Refining a nanobody against a DUF1493 family protein

The target was a small protein of the DUF1493 family, from Bacteroidaceae, and the sequence used may cover only one domain of it.

Target sequence: MKVQINRDLIRLIEEYAGSLDAFSDIENISLYHDLSIYGDNADELLSKYSSLFNVSMNEFHFNDYFPEEGDEISGFIKGLFKGKEKKYKPLTIEGLRQGIINKKLN

The site spanned a helical surface and neighbouring loops, mixing acidic side chains with a lysine, serines and hydrophobic residues. The binder was a 121-residue nanobody, numbered sequentially rather than by an antibody scheme.

Starting nanobody: QVQLQESGGGLVQAGGSLRLSCAASGRTSGNLVIGWYRQAPGKERELVATIADDGDAYYADSVRGRFTIARDNAKNTVYLQMNSLNPEDTAVYYCNAIYRDTRTGRYEQYWGQGTQVTVSS

This is the structural model for those sequences.
Amino acid sequence: MKVQINRDLIRLIEEYAGSLDAFSDIENISLYHDLSIYGDNADELLSKYSSLFNVSMNEFHFNDYFPEEGDEISGFIKGLFKGKEKKYKPLTIEGLRQGIINKKLN
Amino acid sequence: QVQLQESGGGLVQAGGSLRLSCAASGRTSGNLVIGWYRQAPGKERELVATIADDGDAYYADSVRGRFTIARDNAKNTVYLQMNSLNPEDTAVYYCNAIYRDTRTGRYEQYWGQGTQVTVSS
């Protein structure tokens, strides 16, 4: 079944990432891993997303998906010395669309 | 903790104007998004307008061009200017605040108690 992407959601993401025209499969684009949206920018994006689409964020754990603004470099260094890198879950455009349908993002 | 206090509601004739205020008090961290929602009897609560700390604003299609949201950061207050009111705008209007607490990583959401707007024909 074809997933229908909300145009307002795409506009919000493009505010932070610029045009998504270069991607052939935008539904699977990850905010952090593909668009480098993290820290303050991810926080701003998700707060606007929650308000704009009336999506509950009560069970959403930000640091499972995104480093904080200063932590990206720190996490990289820790991974090198501990032999284990910090891995963040992908939050994709499809995941955000499902959050709108479910009225809840987790 | 954030507390939100709405004011400015009341009775107005169709075609008239009202200005709602949402005063926020308490401590926040991260970016604060303030929104106005409304709920008419027997209907679901619906978004009216939002404004972020950066001034980025969004309006529902039903109010675009008639309502203006603005913030006064010095007073920690958000205003909703409502012009060209019609009876279909009659509802309880709620202020809403969303932000992420960067210490806990959790999103916090707070609602005001609501203010009644009634538009008579």

All structures and effects on binding were a computer model's predictions, and none was measured. Each mutant was compared with the template, the best design up to that point, which was initially the starting nanobody. Swaps always refer to the binder.

The first mutant, N31L/D54T/R100Y, was predicted to bind much worse. In the template, Asn31 of CDR1 lay against target Glu44, Asp54 of CDR2 formed a salt bridge with target Lys48, and Arg100 of CDR3 paired with target Asp43 and Glu68. The model could not place the mutant reliably, so its contacts were unknown, but neutral replacements cannot keep those charge pairs.

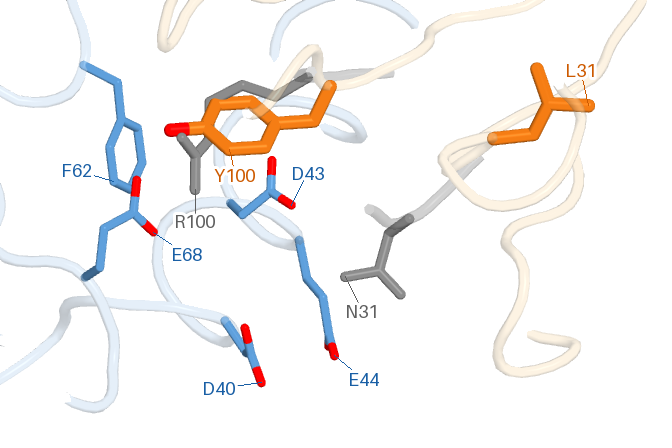
R100Y and N31L overlaid on the template pose near target Asp43, Glu44 and Glu68, with old side chains gray, new ones orange and target residues blue. Only one of the repeated predictions is pictured each time, with dashes for its possible hydrogen bonds; some don't hold up in repeat predictions, and the text doesn't count them.

With N31S/Y99V, predicted binding was greatly reduced. Serine shortened the side chain facing target Glu44, while Tyr99 in CDR3 had only grazed target Ser47. No dependable complex emerged, and these modest contacts did not explain the large loss.

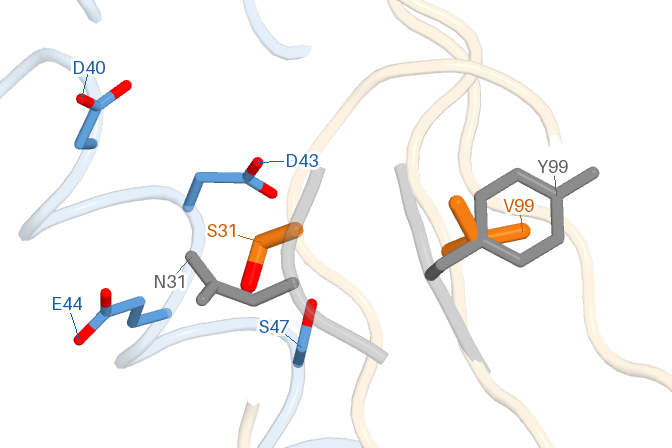
N31S and Y99V near target Asp43, Glu44 and Ser47.

N31S/V33I/Q109E had a strongly negative predicted effect. Val33 in CDR1 sat against target Ser47, Lys48 and Ser51, where isoleucine may have been too large. Gln109 in CDR3 had no stable contact, and the mutant's position was uncertain.

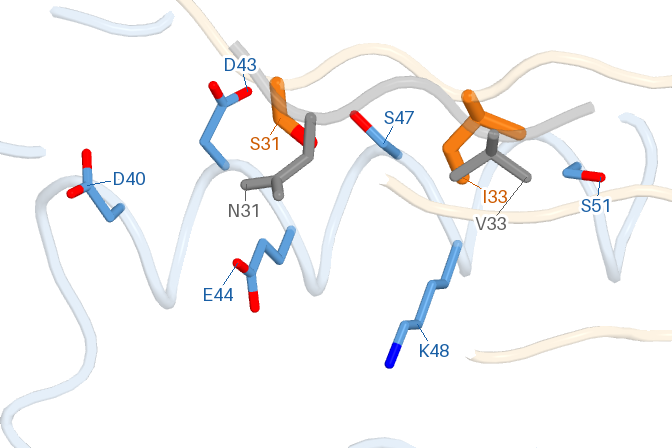
V33I and N31S near target Glu44, Ser47, Lys48 and Ser51.

N31S/D54N/Y107D was predicted to bind far more weakly. Tyr107 in CDR3 had rested on a largely hydrophobic patch of target Leu46, Ser47, Met57, Phe60 and Phe62. Burying aspartate there would be costly, and Asn54 lacked the charge to pair with target Lys48. Either could explain why no clear pose formed.

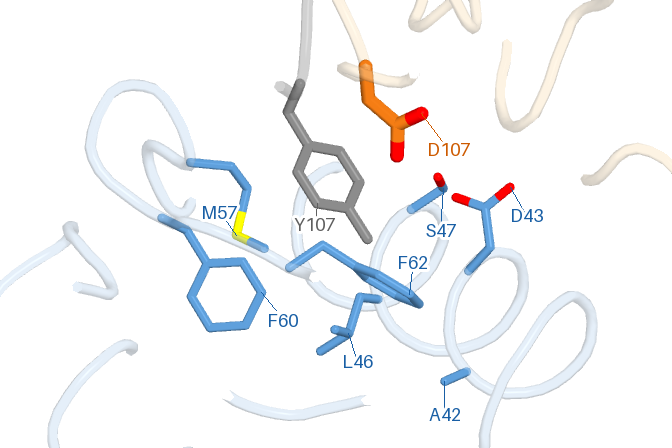
Y107D overlaid on the template pose beside target Leu46, Met57, Phe60 and Phe62.

For G30S/D56N/G105S, predicted binding was reduced, with no reliable placement. Asp56 in CDR2 had also bridged to target Lys48, despite lying near the like-charged Glu15. Asparagine would remove both attraction and repulsion. The glycines, in CDR1 and CDR3, made only faint contacts, though their flexibility may have mattered.

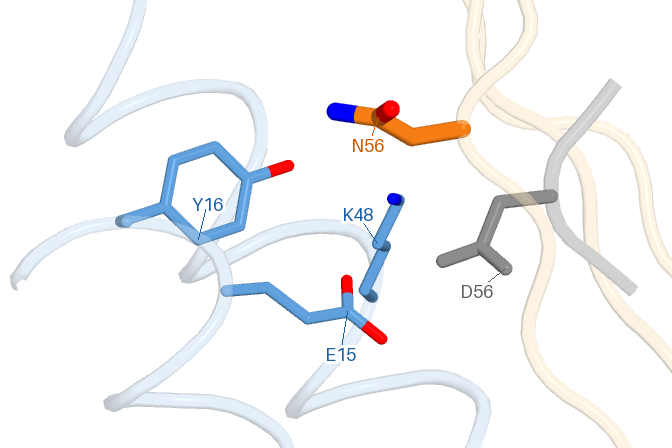
D56N near target Glu15, Tyr16 and Lys48.

V33Y/T50I was predicted to bind much worse. Val33 and CDR2's Thr50 both met target Ser51, and both swaps added bulk. The pose became uncertain, perhaps because larger side chains held the binder away from the helix.

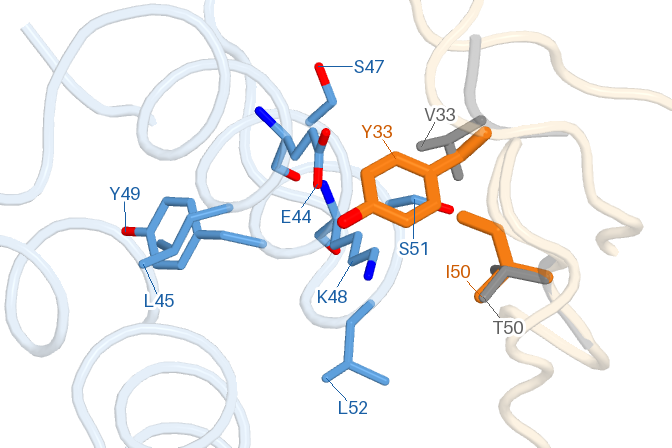
V33Y and T50I overlaid on the template pose near target Ser47, Lys48 and Ser51.

The predicted effect of G30D/D56L was negative. Leucine could not keep the salt bridge to target Lys48, and Asp30 added negative charge where glycine had brushed target Asp43. Both were plausible costs, but the modelled complex was too uncertain to show them.

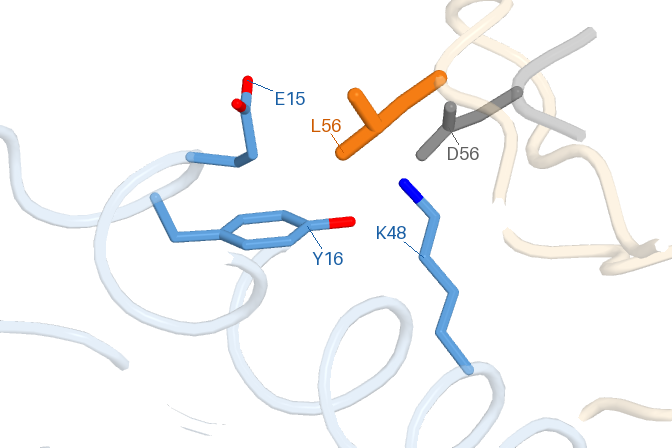
D56L near target Glu15, Tyr16 and Lys48.

N31G/Y58G/Y107E greatly reduced predicted binding. The glycines removed side chains that had touched target Glu44 and, for Tyr58 in CDR2, target Leu52. Glutamate brought a charge to the hydrophobic patch, probably a poor match, and no firm pose remained.

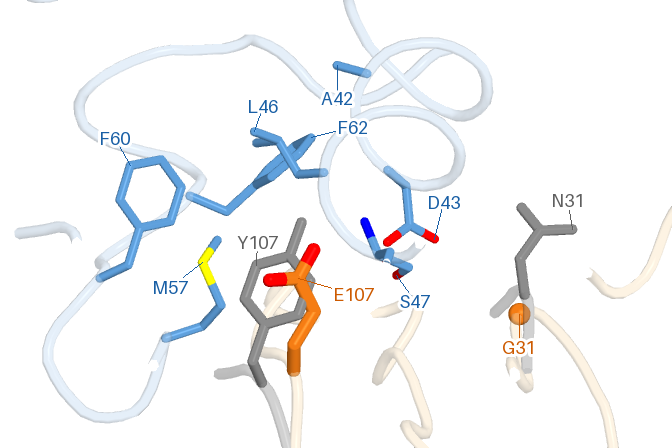
Y107E and N31G overlaid on the template pose, with target Asp43, Leu46 and Phe60.

T50I/I98F/Y107D was predicted to bind far more weakly. Ile98 in CDR3 had fitted against target Ser50 and Ser51, next to Thr50's contact. Enlarging both may have crowded the helix, while Asp107 gave up the aromatic ring. The unresolved pose could not separate these effects.

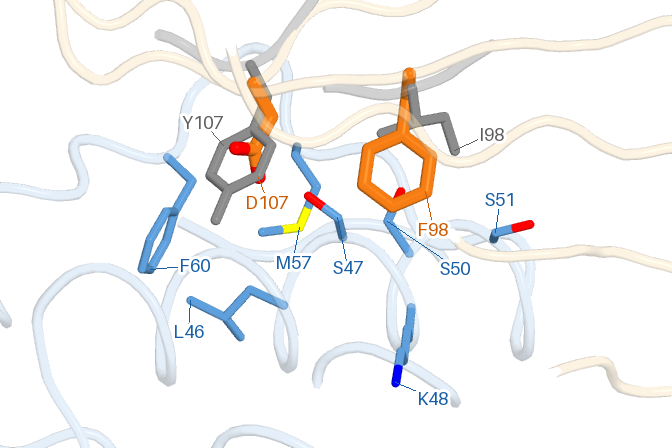
Y107D and I98F overlaid on the template pose near target Leu46, Ser50, Ser51 and Phe60.

With D56Q/I98Q/Y107M, the predicted effect was strongly negative, and placement was again doubtful. The glutamines removed a charge partner of target Lys48 and a nonpolar contact with the target serines. Methionine kept position 107 hydrophobic, but without a flat, rigid ring.

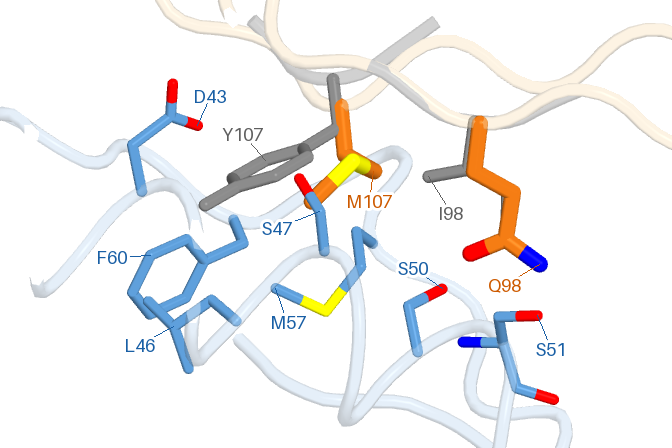
Y107M and I98Q overlaid on the template pose near target Leu46, Ser50 and Met57.

N31K/Y107Q was predicted to bind much worse. Lysine might have complemented target Glu44, but no credible complex showed such a pair. Polar glutamine was probably a poor substitute for tyrosine against the target's hydrophobic patch.

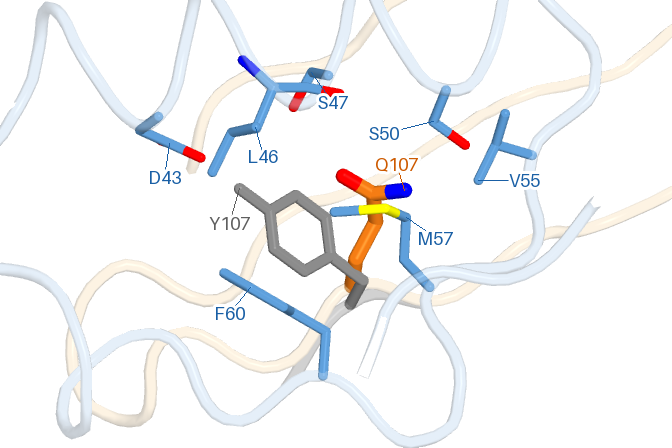
Y107Q overlaid on the template pose near target Leu46, Met57 and Phe60.

T50A/A57T improved predicted binding. Where Thr50 had pressed on target Ser51, alanine only brushed Ser51 and Leu52, and position 57 in CDR2 made no lasting contact before or after. Elsewhere, Asn31 gained a hydrogen bond to target Asp43, Tyr58 leaned on and hydrogen-bonded to target Lys48, and Asp54 was no longer close to target Glu15. The smaller side chain may have let the binder settle, though neither swap was tested alone. This became the template.

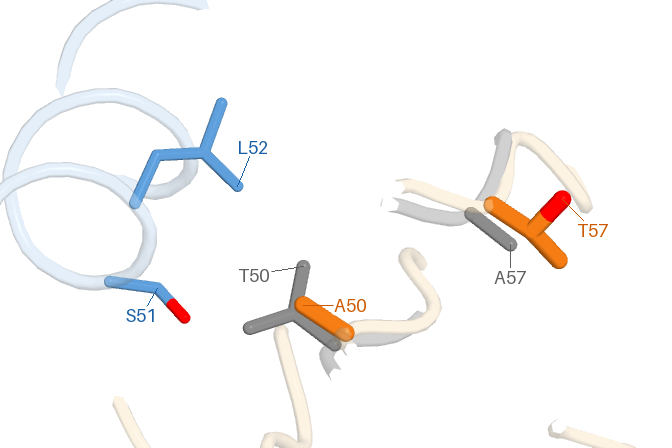
T50A and A57T, with target Ser51 and Leu52.

For D54Y/R100L/Y107R, predicted binding was greatly reduced. The swaps removed salt bridges to target Lys48, Asp43 and Glu68 and brought a positive charge to the hydrophobic patch. Any of these could account for the lack of a settled pose.

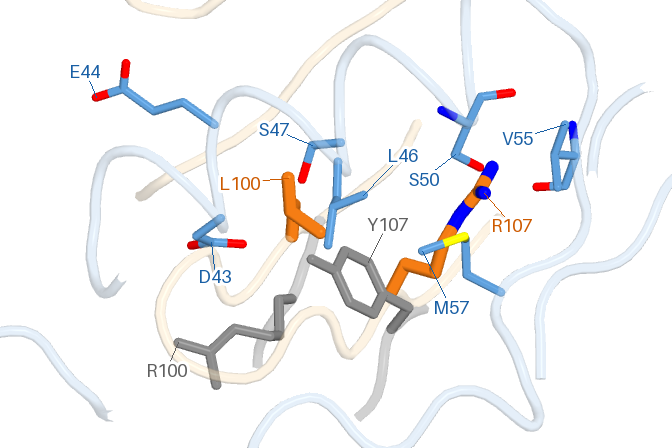
Y107R and R100L overlaid on the template pose near target Asp43, Leu46 and Met57.

Y58I/R106Q/Q109T was predicted to bind far more weakly. In this template, Tyr58 lay against target Glu15, Lys48 and Leu52 and hydrogen-bonded to the charged pair, whereas the CDR3 residues made only glancing contacts. Losing the ring's broad surface seemed the likeliest cost, although the mutant could not be positioned with confidence.

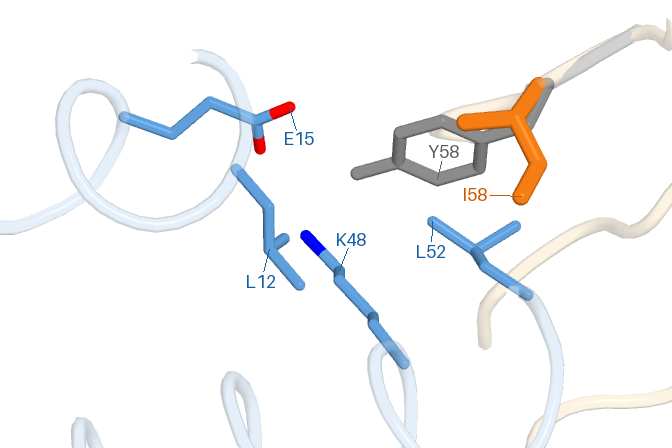
Y58I overlaid on the template pose near target Glu15, Lys48 and Leu52.

N31F/D53S/Y107F was predicted to bind better. Phe107 kept tyrosine's contacts with target Leu46, Met57, Phe60 and Phe62, suggesting that the hydroxyl was dispensable. Phe31 gave up asparagine's contacts with target Asp43 and Glu44, but neighbouring Leu32 now met Asp43 and Ser47, and Thr102 reached target Glu68. Asp53 in CDR2 had made no stable contact, whereas serine grazed target Glu44, so removing a charge near that acid may have helped.

Contacts from Val33 to target Ser51 and from framework Tyr37 to target Asn54 disappeared, as did Tyr58's hydrogen bond to target Glu15. No single swap could be credited, and all were carried into the new template.

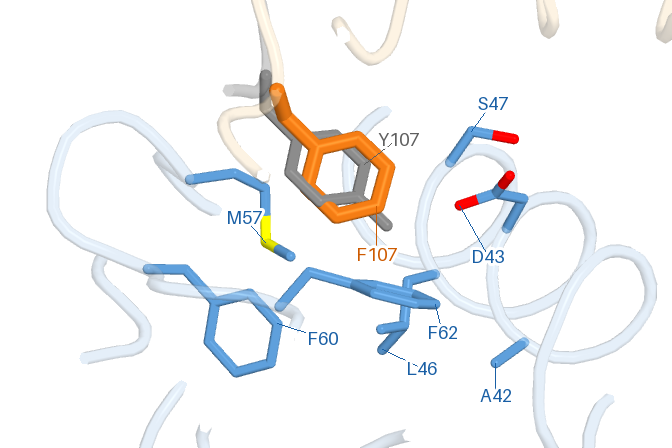
Y107F beside target Leu46, Met57, Phe60 and Phe62.

The predicted effect of L32I/S53R/G105H was positive. Ile32 in CDR1 kept leucine's contacts and added target Glu44. Arg53 turned a faint touch into a salt bridge with Glu44 and hydrogen-bonded to the backbone of target Asp40. His105 retained glycine's backbone hydrogen bond with target Phe62, while its side chain lay against target Asn63 and Glu68 and hydrogen-bonded to the latter. Phe107 also reached target Asp43. Positive charge and hydrogen-bond donors plausibly suited this acidic surface, though the swaps' shares were unknown. This mutant became the template.

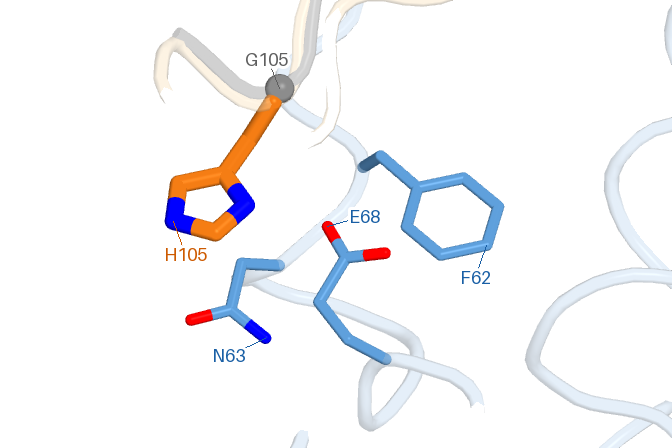
G105H beside target Phe62, Asn63 and Glu68.

D56Q/F107M was predicted to bind much worse and had no well-defined pose. As before, glutamine could not form the salt bridge to target Lys48, and flexible methionine may have covered the hydrophobic patch less well than a ring.

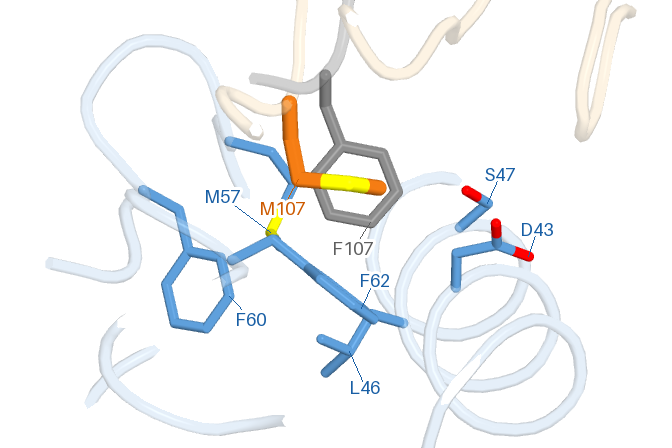
F107M near target Leu46, Met57, Phe60 and Phe62.

With D54P/D56P/Y58D, predicted binding was greatly reduced. Both aspartates pairing with target Lys48 were lost, along with the ring resting on Lys48 and Leu52. The prolines may also have distorted CDR2, but the model offered no trustworthy complex to check.

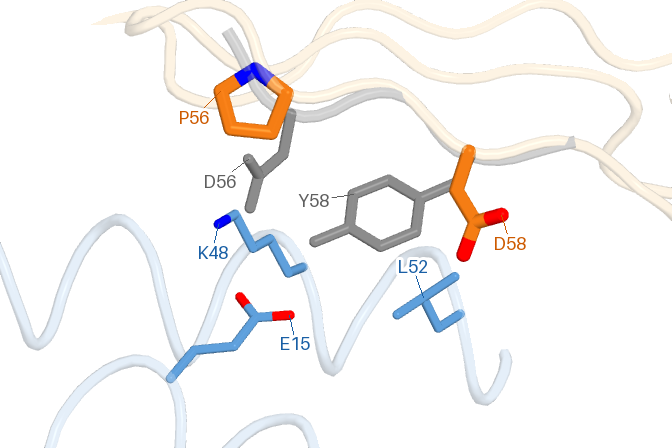
Y58D and D56P overlaid on the template pose near target Glu15, Lys48 and Leu52.

D54N/R100N had a strongly negative predicted effect, leaving the pose uncertain. Both positions stayed polar but lost the charges that had paired with target Lys48, Asp43 and Glu68, and Asn100 was probably too short to reach target Phe62. Polarity alone was apparently not enough.

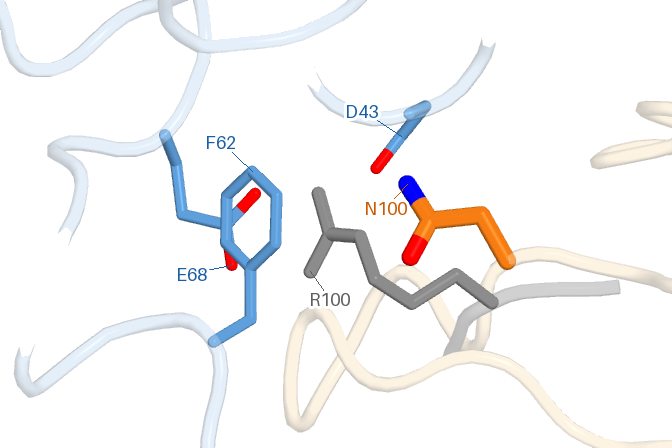
R100N overlaid on the template pose near target Asp43, Phe62 and Glu68.

The best design overall carried N31F/L32I/T50A/D53R/A57T/G105H/Y107F. It was predicted to bind far better than the starting nanobody, with a confidently modelled interface.

Final nanobody: QVQLQESGGGLVQAGGSLRLSCAASGRTSGFIVIGWYRQAPGKERELVAAIARDGDTYYADSVRGRFTIARDNAKNTVYLQMNSLNPEDTAVYYCNAIYRDTRTHRFEQYWGQGTQVTVSS

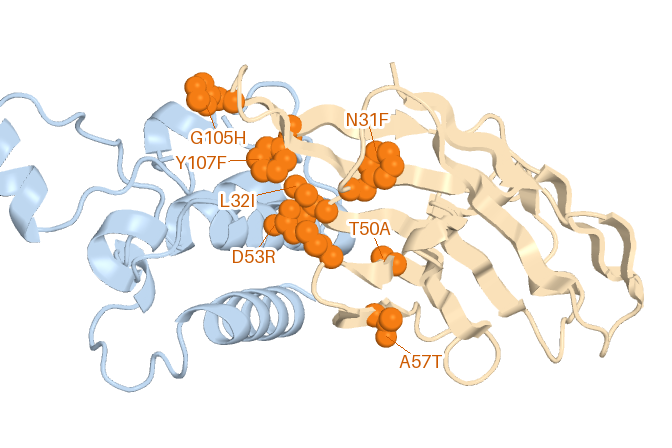
The final complex, with the target pale blue, the binder pale orange and side chains that differ from the start as orange spheres.

Because swaps always came in groups, the lessons for each position are inferences. The predictions favored an aromatic ring at binder position 107, over target Leu46, Met57, Phe60 and Phe62. They also favored matched charges: Arg100 with target Asp43 and Glu68, Arg53 with target Glu44, and Asp54 and Asp56 with target Lys48, despite nearby target acids. His105 added a hydrogen bond to target Glu68, Tyr58 covered target Lys48 and Leu52, and the compact Ile32, Val33, Ala50 and Ile98 faced the helical surface.

The predictions argued against charged, polar or flexible replacements for the ring at 107, against neutralizing positions 54, 56 or 100, against removing the ring at 58, and against extra bulk at 33, 50 or 98.